The target is a Nudix hydrolase domain-containing protein from Nostocales, with the sequence: MSRKAKKVFKQSGVIPYRVTNGKIEVLLVTTSDCKNWVIPKGGICNGMSPPASAAKEAWEEAGVIGEVDRNELGTYKYRKKGKIYQVKTFLLAVETVLSDWPEANQRRRQWLDPSKAIKRVKKASLKQILKGFS

The starting design is a 91-residue minibinder with the sequence: MSEEKLEELEKILEEIKKIVKEMVKEKVKNEETKEEIIEFIERLKAGGKSAEAVLSALYPLVSLSMGESEEGEKLVKKFYELLEKWRKVEQ

This is the structural model for those sequences.
């Protein structure tokens, strides 16, 4: 029995976080249709490392800039329109939250403690990534 | 890391900051956002950072100049040249 090769689209993303008074918060964004809460993520730009590409997505989608830990926290998959996406996930220690950013009119963002963030996201594989953080 | 290497990396970082601030001043129109970004750039320190950490932190800003003009591409090229200098020093 042979298995068909399935194309997996490679993405990278970050969990943006900050520490305020010893408490950790993570930043989630909505999908562009505003139906789901997720981490910032997108296709890996040609010639760019996954962490640097994920940092660009964080700025574009969430309006945050900071330092990305090059050590991958984990990887999760999701399906959209018949395609399989694999997201290499990194931590981003947020240094600056911008007042305006490229997708500010298309997405909402929200700071949440990790337990609330885990409850907010729908994908079990993304929940597992968030649990590994906390 | 030796203090000599750290001092050399700080000099390279100052050159990087100059270039990236020029990109931001030219490409970011909202004044409040520009000020926020410039403050971020000015706070950067070389200690404890690899070239990859510098790249990942600044790439969103550098990308503003990519594919925009001949002058923008010259700044992008200089940025990557400075990153290569960083990589050689940190080895």
């Amino acid at each position: 029995m042979s298995r068909k090769a399935k194309k997996v689209f490679k993405q990278s993303g970050v969990i943006p976080y900050r520490v305020t008074n010893g408490k950790i918060e993570v930043l989630l964004v909505t999908t562009s249709d505003c139906k789901n809460w997720v981490i910032p993520k997108g296709g890996i730009c040609n010639g760019m490392s996954p962490p640097a590409s994920a940092a660009k997505e964080a700025w574009e989608e969430a309006g945050v800039i900071g330092e990305v830990d090059r050590n991958e926290l984990g990887t999760y998959k999701y399906r959209k329109k018949g395609k399989i996406y694999q997201v290499k996930t990194f931590l981003l220690a947020v240094e600056t939250v911008l007042s305006d950013w490229p997708e500010a009119n298309q997405r909402r963002r929200q700071w949440l403690d990790p337990s609330k963030a885990i409850k907010r996201v729908k994908k079990a594989s993304l929940k597992q990534i968030l649990k590994g953080f906390s | 890391m030796s203090e000599e290497k750290l001092e050399e990396l700080e000099k390279i970082l100052e050159e990087i900051k100059k270039i990236v601030k020029e990109m931001v001043k030219e490409k970011v129109k909202n004044e409040e956002t520009k000020e926020e970004i410039i403050e971020f750039i000015e706070r950067l320190k070389a200690g404890g950072k690899s070239a990859e950490a510098v790249l990942s932190a600044l790439y969103p800003l550098v990308s503003l100049s990519m594919g925009e003009s001949e002058e923008g591409e010259k700044l992008v090229k200089k940025f990557y040249e400075l990153l290569e200098k960083w990589r050689k020093v940190e080895q």

The site spans a target helix carrying A52, A55, K56 and W59, strands carrying I65 to V68 and E95 to V97, and loops that include M48, S49, R70, L98 and S99. The binder's second helix lies along the target's E95 to S99 stretch, while its third helix covers the target helix. All structures and binding effects here come from model predictions, so experiments might show something different.

The first mutant, F40P with P60V, scores far below the starting design and has no reliable modelled pose. Originally, binder F40 in the second helix rests on target I65 and E95, and binder P60 in the third fits against A55, K56 and W59. Proline at 40 removes an aromatic ring and may distort the helix, but the effects of the two changes cannot be separated.

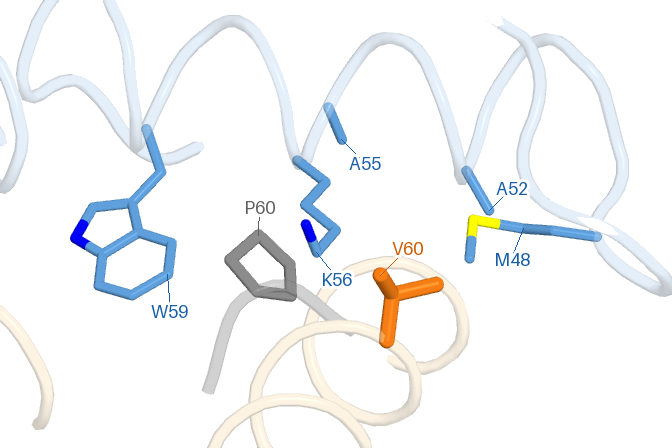
P60V laid onto the earlier pose near target A55, K56 and W59, with the old side chain gray, the new one orange and target residues blue. Here and below, any dashes link polar atoms that lie close in one sampled model; the text counts only contacts that most of the models share.

With A57Q in the third helix, predicted binding is stronger. The alanine only grazes target I65 and G66, whereas glutamine reaches E95 with a hydrogen bond, which plausibly explains the gain. Binder E52 also trades its bond to target S49 for contact with R70. This mutant becomes the running best.

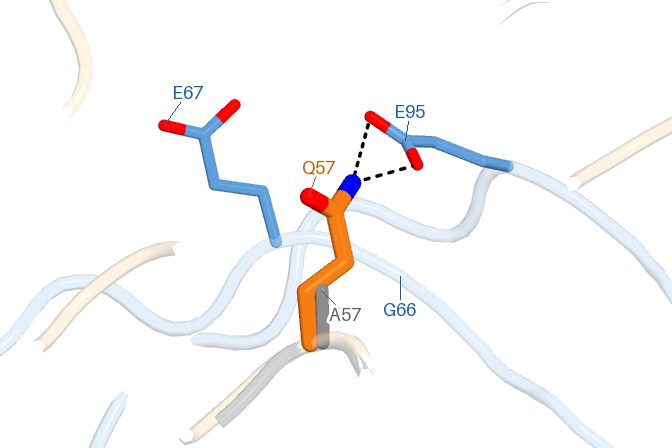
A57Q beside target G66, E67 and E95.

F40H scores below the running best. Histidine keeps the contact with target I65 and hydrogen-bonds to T96, but no longer lies against E95, and binder Q57 loses its bond to that residue. A larger, nonpolar ring seems to suit this patch better.

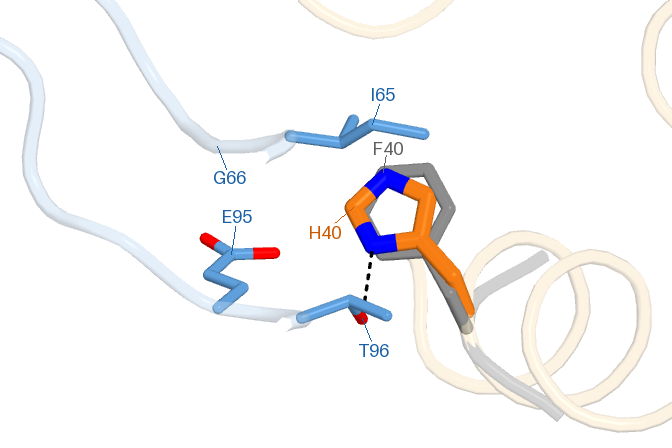
F40H beside target I65, G66, E95 and T96.

E36I, in the second helix, makes predicted binding much weaker. The glutamate sits against target L98 and hydrogen-bonds to both the backbone and side chain of S99. Isoleucine's side chain can make neither bond, which may be why the mutant cannot be placed on the target with confidence.

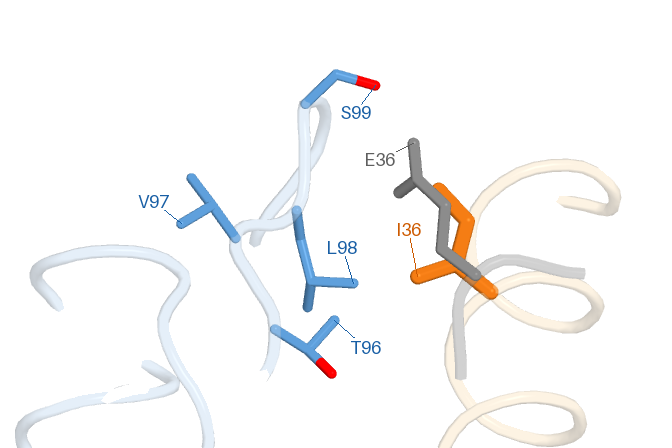
E36I beside target T96, V97, L98 and S99.

E36Q scores above the running best and is carried forward. Glutamine stays against target L98 and hydrogen-bonds to the backbone of V97 as well as that of S99. Unlike glutamate, its amide both donates and accepts hydrogen bonds, probably a better match for exposed backbone.

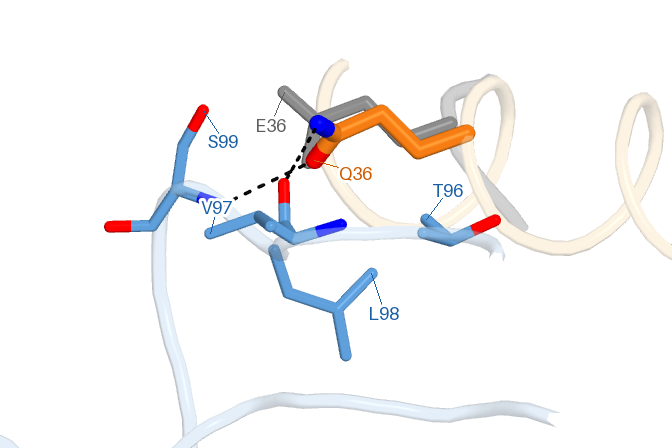
E36Q beside target T96, V97, L98 and S99.

Q36E with A53D scores about level with the running best and is not kept. Position 36 loses its bond to the target's V97 backbone, while position 53 in the third helix goes from brushing target R70 to forming a salt bridge with it. Since Q36E undoes a favorable change, A53D may be making up the difference.

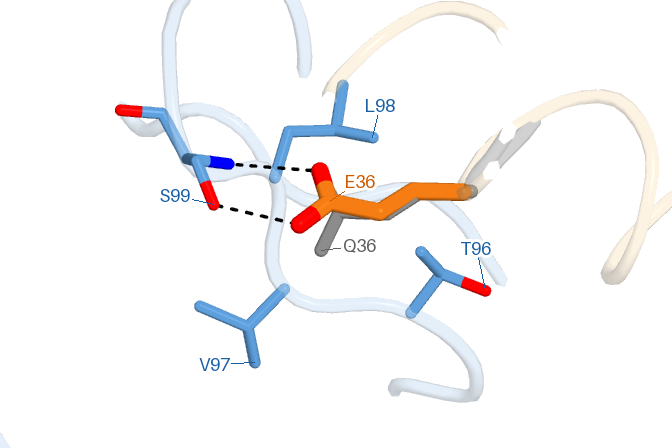
Q36E beside target T96, V97, L98 and S99.

With S50D, in the loop before the third helix, predicted binding is much weaker. A hydrogen bond to target R70 becomes a salt bridge, but binder S56 loses contact with target P51, and target W59 now meets binder I37 instead of L64. The charge pair may come at the cost of a poorly seated third helix.

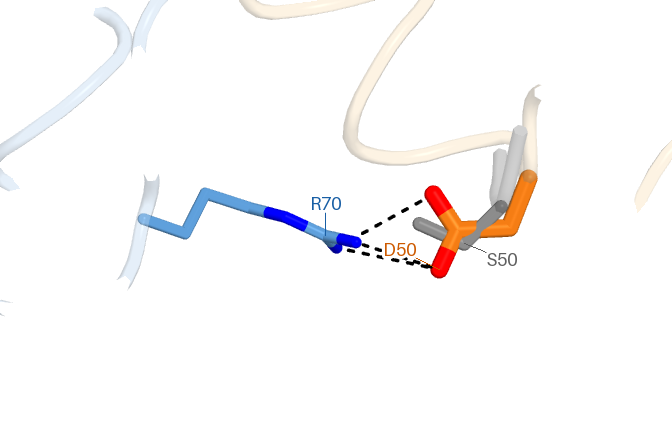
S50D beside target R70.

The mutant combining T33L and L55I scores far below the running best, with no dependable binding arrangement. Beforehand, binder T33 in the second helix only skims target L98 and D100, and L55 in the third only skims M48. Such light contacts do not explain the loss or show which change causes it.

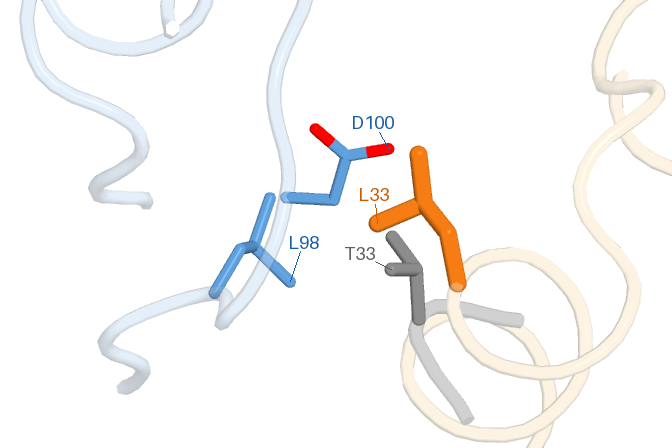
T33L beside target L98 and D100.

S56A, in the third helix, gives much weaker predicted binding. Serine lies against target P51 and A52, while alanine retains only A52. The drop is large for so small a difference in contacts, and suggests that the hydroxyl matters to the local fit.

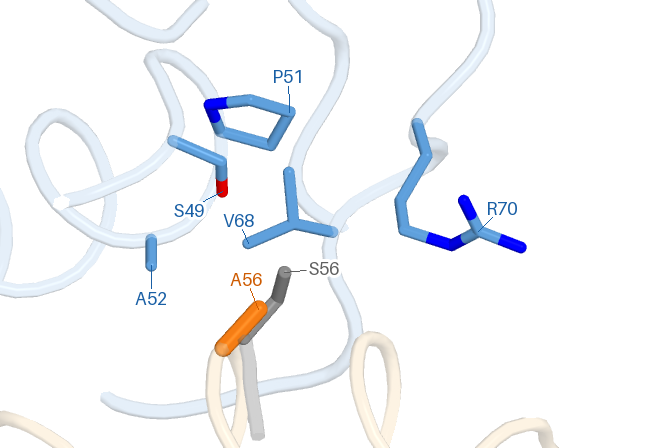
S56A beside target S49, P51, A52, V68 and R70.

Together, Q36M and L64G score far below the running best and leave the pose uncertain. Methionine lacks the amide that bonds to the target's V97 and S99 backbone. Glycine removes the third-helix side chain that covers target W59, and it also tends to loosen helices. Either change could account for the result.

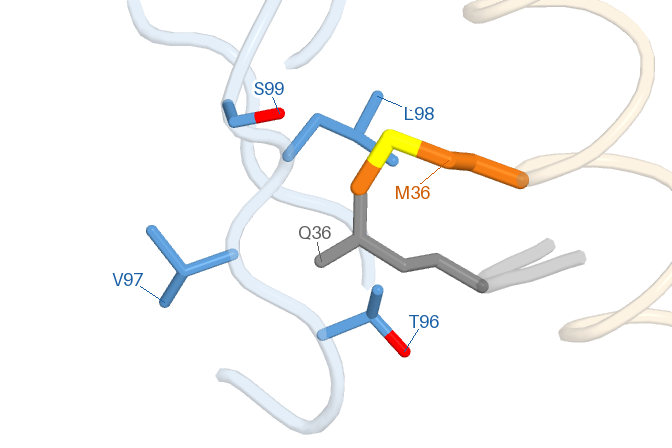
Q36M beside target T96, V97, L98 and S99.

With S56D and L61F, predicted binding is stronger, and both changes enter the running best. Aspartate keeps the serine's contacts with target P51 and A52, reaches V68, hydrogen-bonds to S49 and forms a salt bridge with R70. Further along the third helix, phenylalanine rests on target I65 as leucine did. The gain comes even though binder Q57 loses its bond to target E95 and binder I37 leaves L98. The new polar contacts offer a plausible reason, but neither change is tested alone.

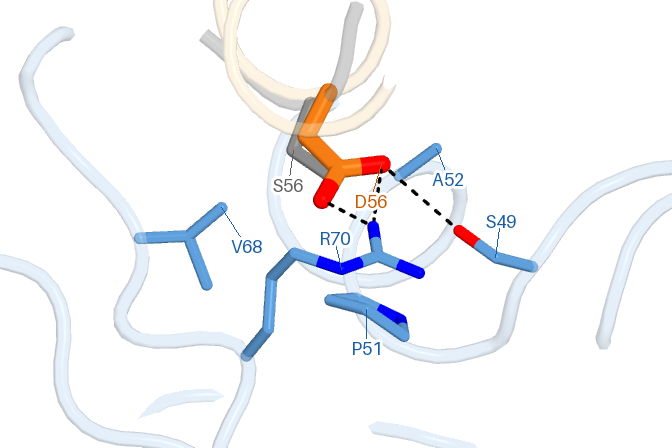
S56D beside target S49, P51, A52, V68 and R70.

S63W, in the third helix, scores below the running best. Tryptophan keeps the serine's contact with target K56 and adds W59, so the contacts alone do not explain the decline. The ring may be too bulky for this position.

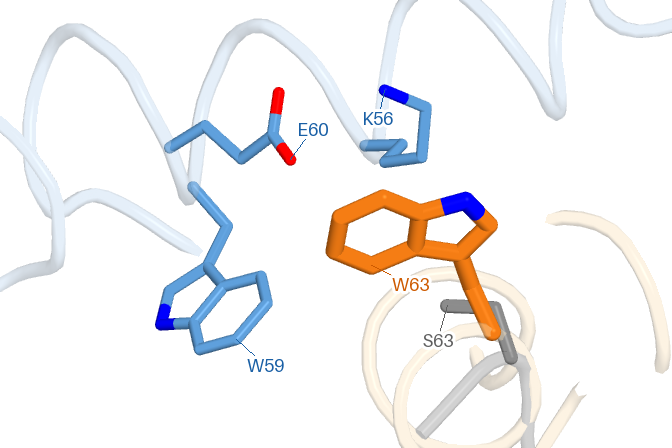
S63W beside target K56, W59 and E60.

S65A leaves predicted binding about the same and is not adopted. Neither residue at this third-helix position makes lasting contact with the target, consistent with the hydroxyl being dispensable.

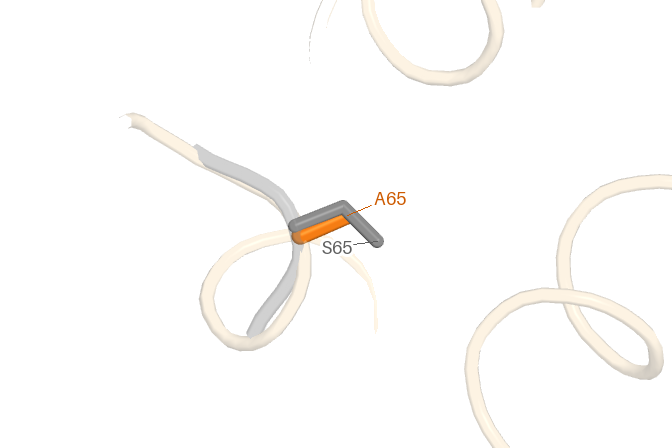
S65A, with no target residue close enough to draw.

G47P, in the loop between the second and third helices, scores on a par with the running best, which stays as it is. Neither glycine nor the more rigid proline steadily engages the target. Binder D56 gains a bond to the target's A52 backbone and loses contact with V68, shifts that may offset each other.

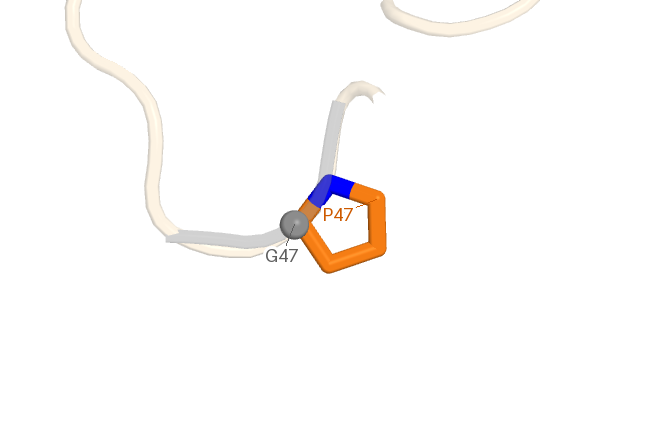
G47P, with no target residue near enough to show.

For N30K with D56Q, predicted binding is much weaker. Lysine, in the loop before the second helix, settles against target D100, which asparagine hardly reached. Glutamine at 56 keeps target P51 and A52 but gives up V68, the S49 hydrogen bond and the R70 salt bridge. Losing that network is a likely cause, although a cost from N30K cannot be excluded.

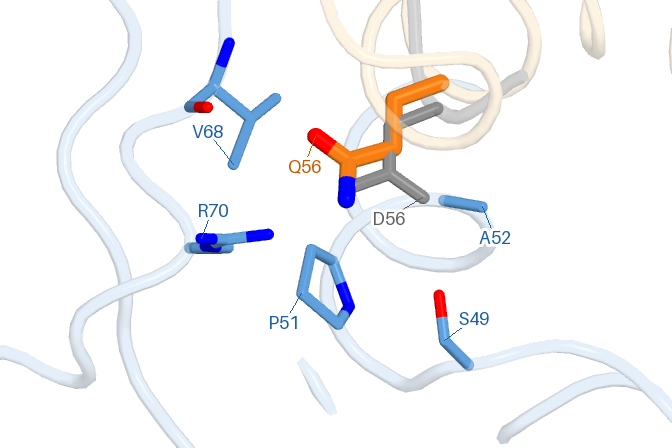
D56Q beside target S49, P51, A52, V68 and R70.

E39N, in the second helix, scores about even with the running best and is not carried forward. Neither side chain holds a contact with the target. Binder R43 gains a salt bridge with target E95, and binder Q57 a bond to the G66 backbone, without evident benefit.

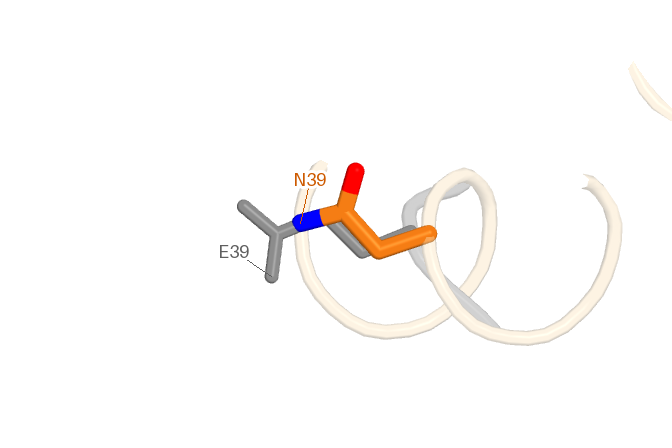
E39N, with no target residue close enough to draw.

Q36Y with P60N scores far below the running best, and no convincing complex emerges. Tyrosine puts a large ring where an amide bonded to target V97 and S99. Asparagine puts a polar group where proline nestled against target A55, K56 and W59. Both could disturb the fit, and their shares are unknown.

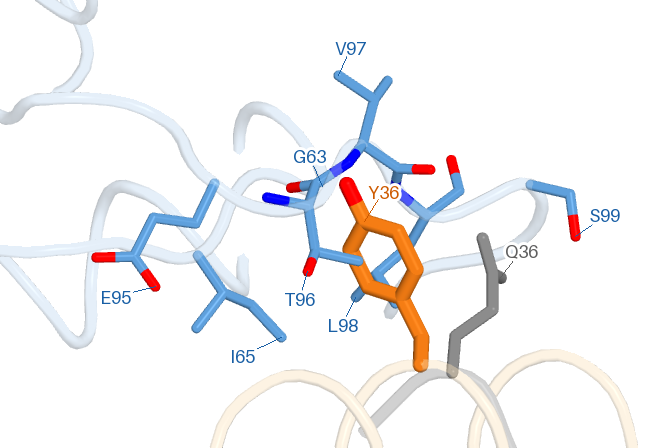
Q36Y laid onto the earlier pose, near target G63, I65 and E95 through S99.

With L64I, predicted binding is essentially unchanged, and leucine is retained. Both side chains lie against target W59, which appears to accept either nonpolar shape.

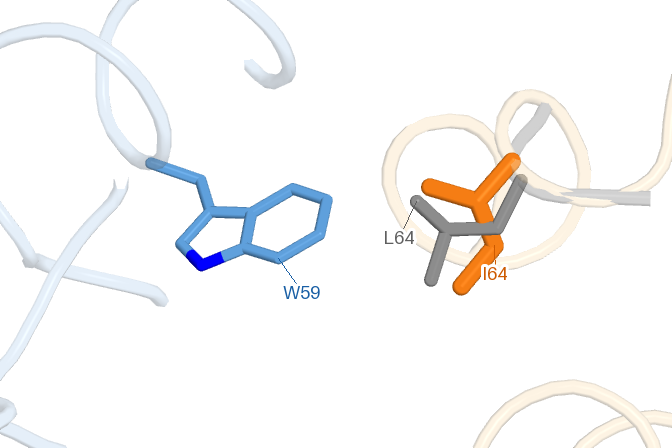
L64I beside target W59.

The best design overall carries E36Q, S56D, A57Q and L61F. It scores far above the starting design, and its interface is predicted with confidence. Its sequence is: MSEEKLEELEKILEEIKKIVKEMVKEKVKNEETKEQIIEFIERLKAGGKSAEAVLDQLYPFVSLSMGESEEGEKLVKKFYELLEKWRKVEQ

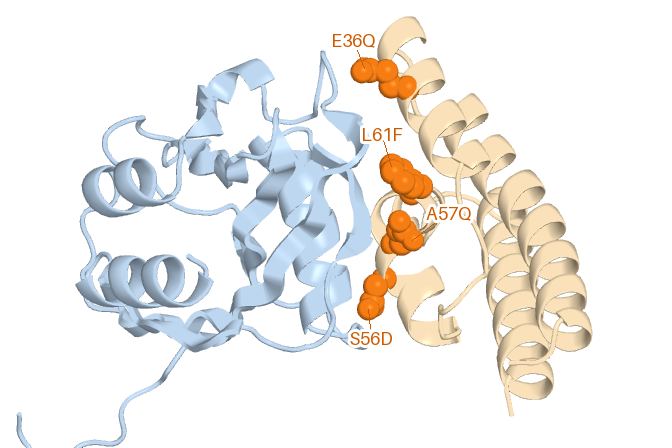
The final complex, with the target pale blue, the binder pale orange and side chains that differ from the start as orange spheres.

The predictions favor a binder with two polar anchors flanking a largely nonpolar middle. One anchor is glutamine at binder position 36, pairing with the backbone of target V97 and S99. Glutamate serves less well there, and isoleucine far less. The other is aspartate at 56, engaging target S49 and R70, though its benefit is seen only together with L61F. Glutamine is also preferred to alanine at 57, where it ends up against target E67.

In the middle, the modelled interface has the aromatic rings of binder F40 and F61 on target I65, compact P60 against the target helix, and leucine or isoleucine at 64 on target W59. Binder Y59, never varied, spreads over target C45, M48, A52 and K56.

The predictions argue against histidine at 40, alanine at 56, tryptophan at 63 and aspartate at 50, where even a salt bridge to target R70 accompanies much weaker predicted binding. Proline at 40, glycine at 64, methionine or tyrosine at 36, glutamine at 56, replacements for P60, and T33L with L55I also warrant caution, although that evidence comes only from paired changes.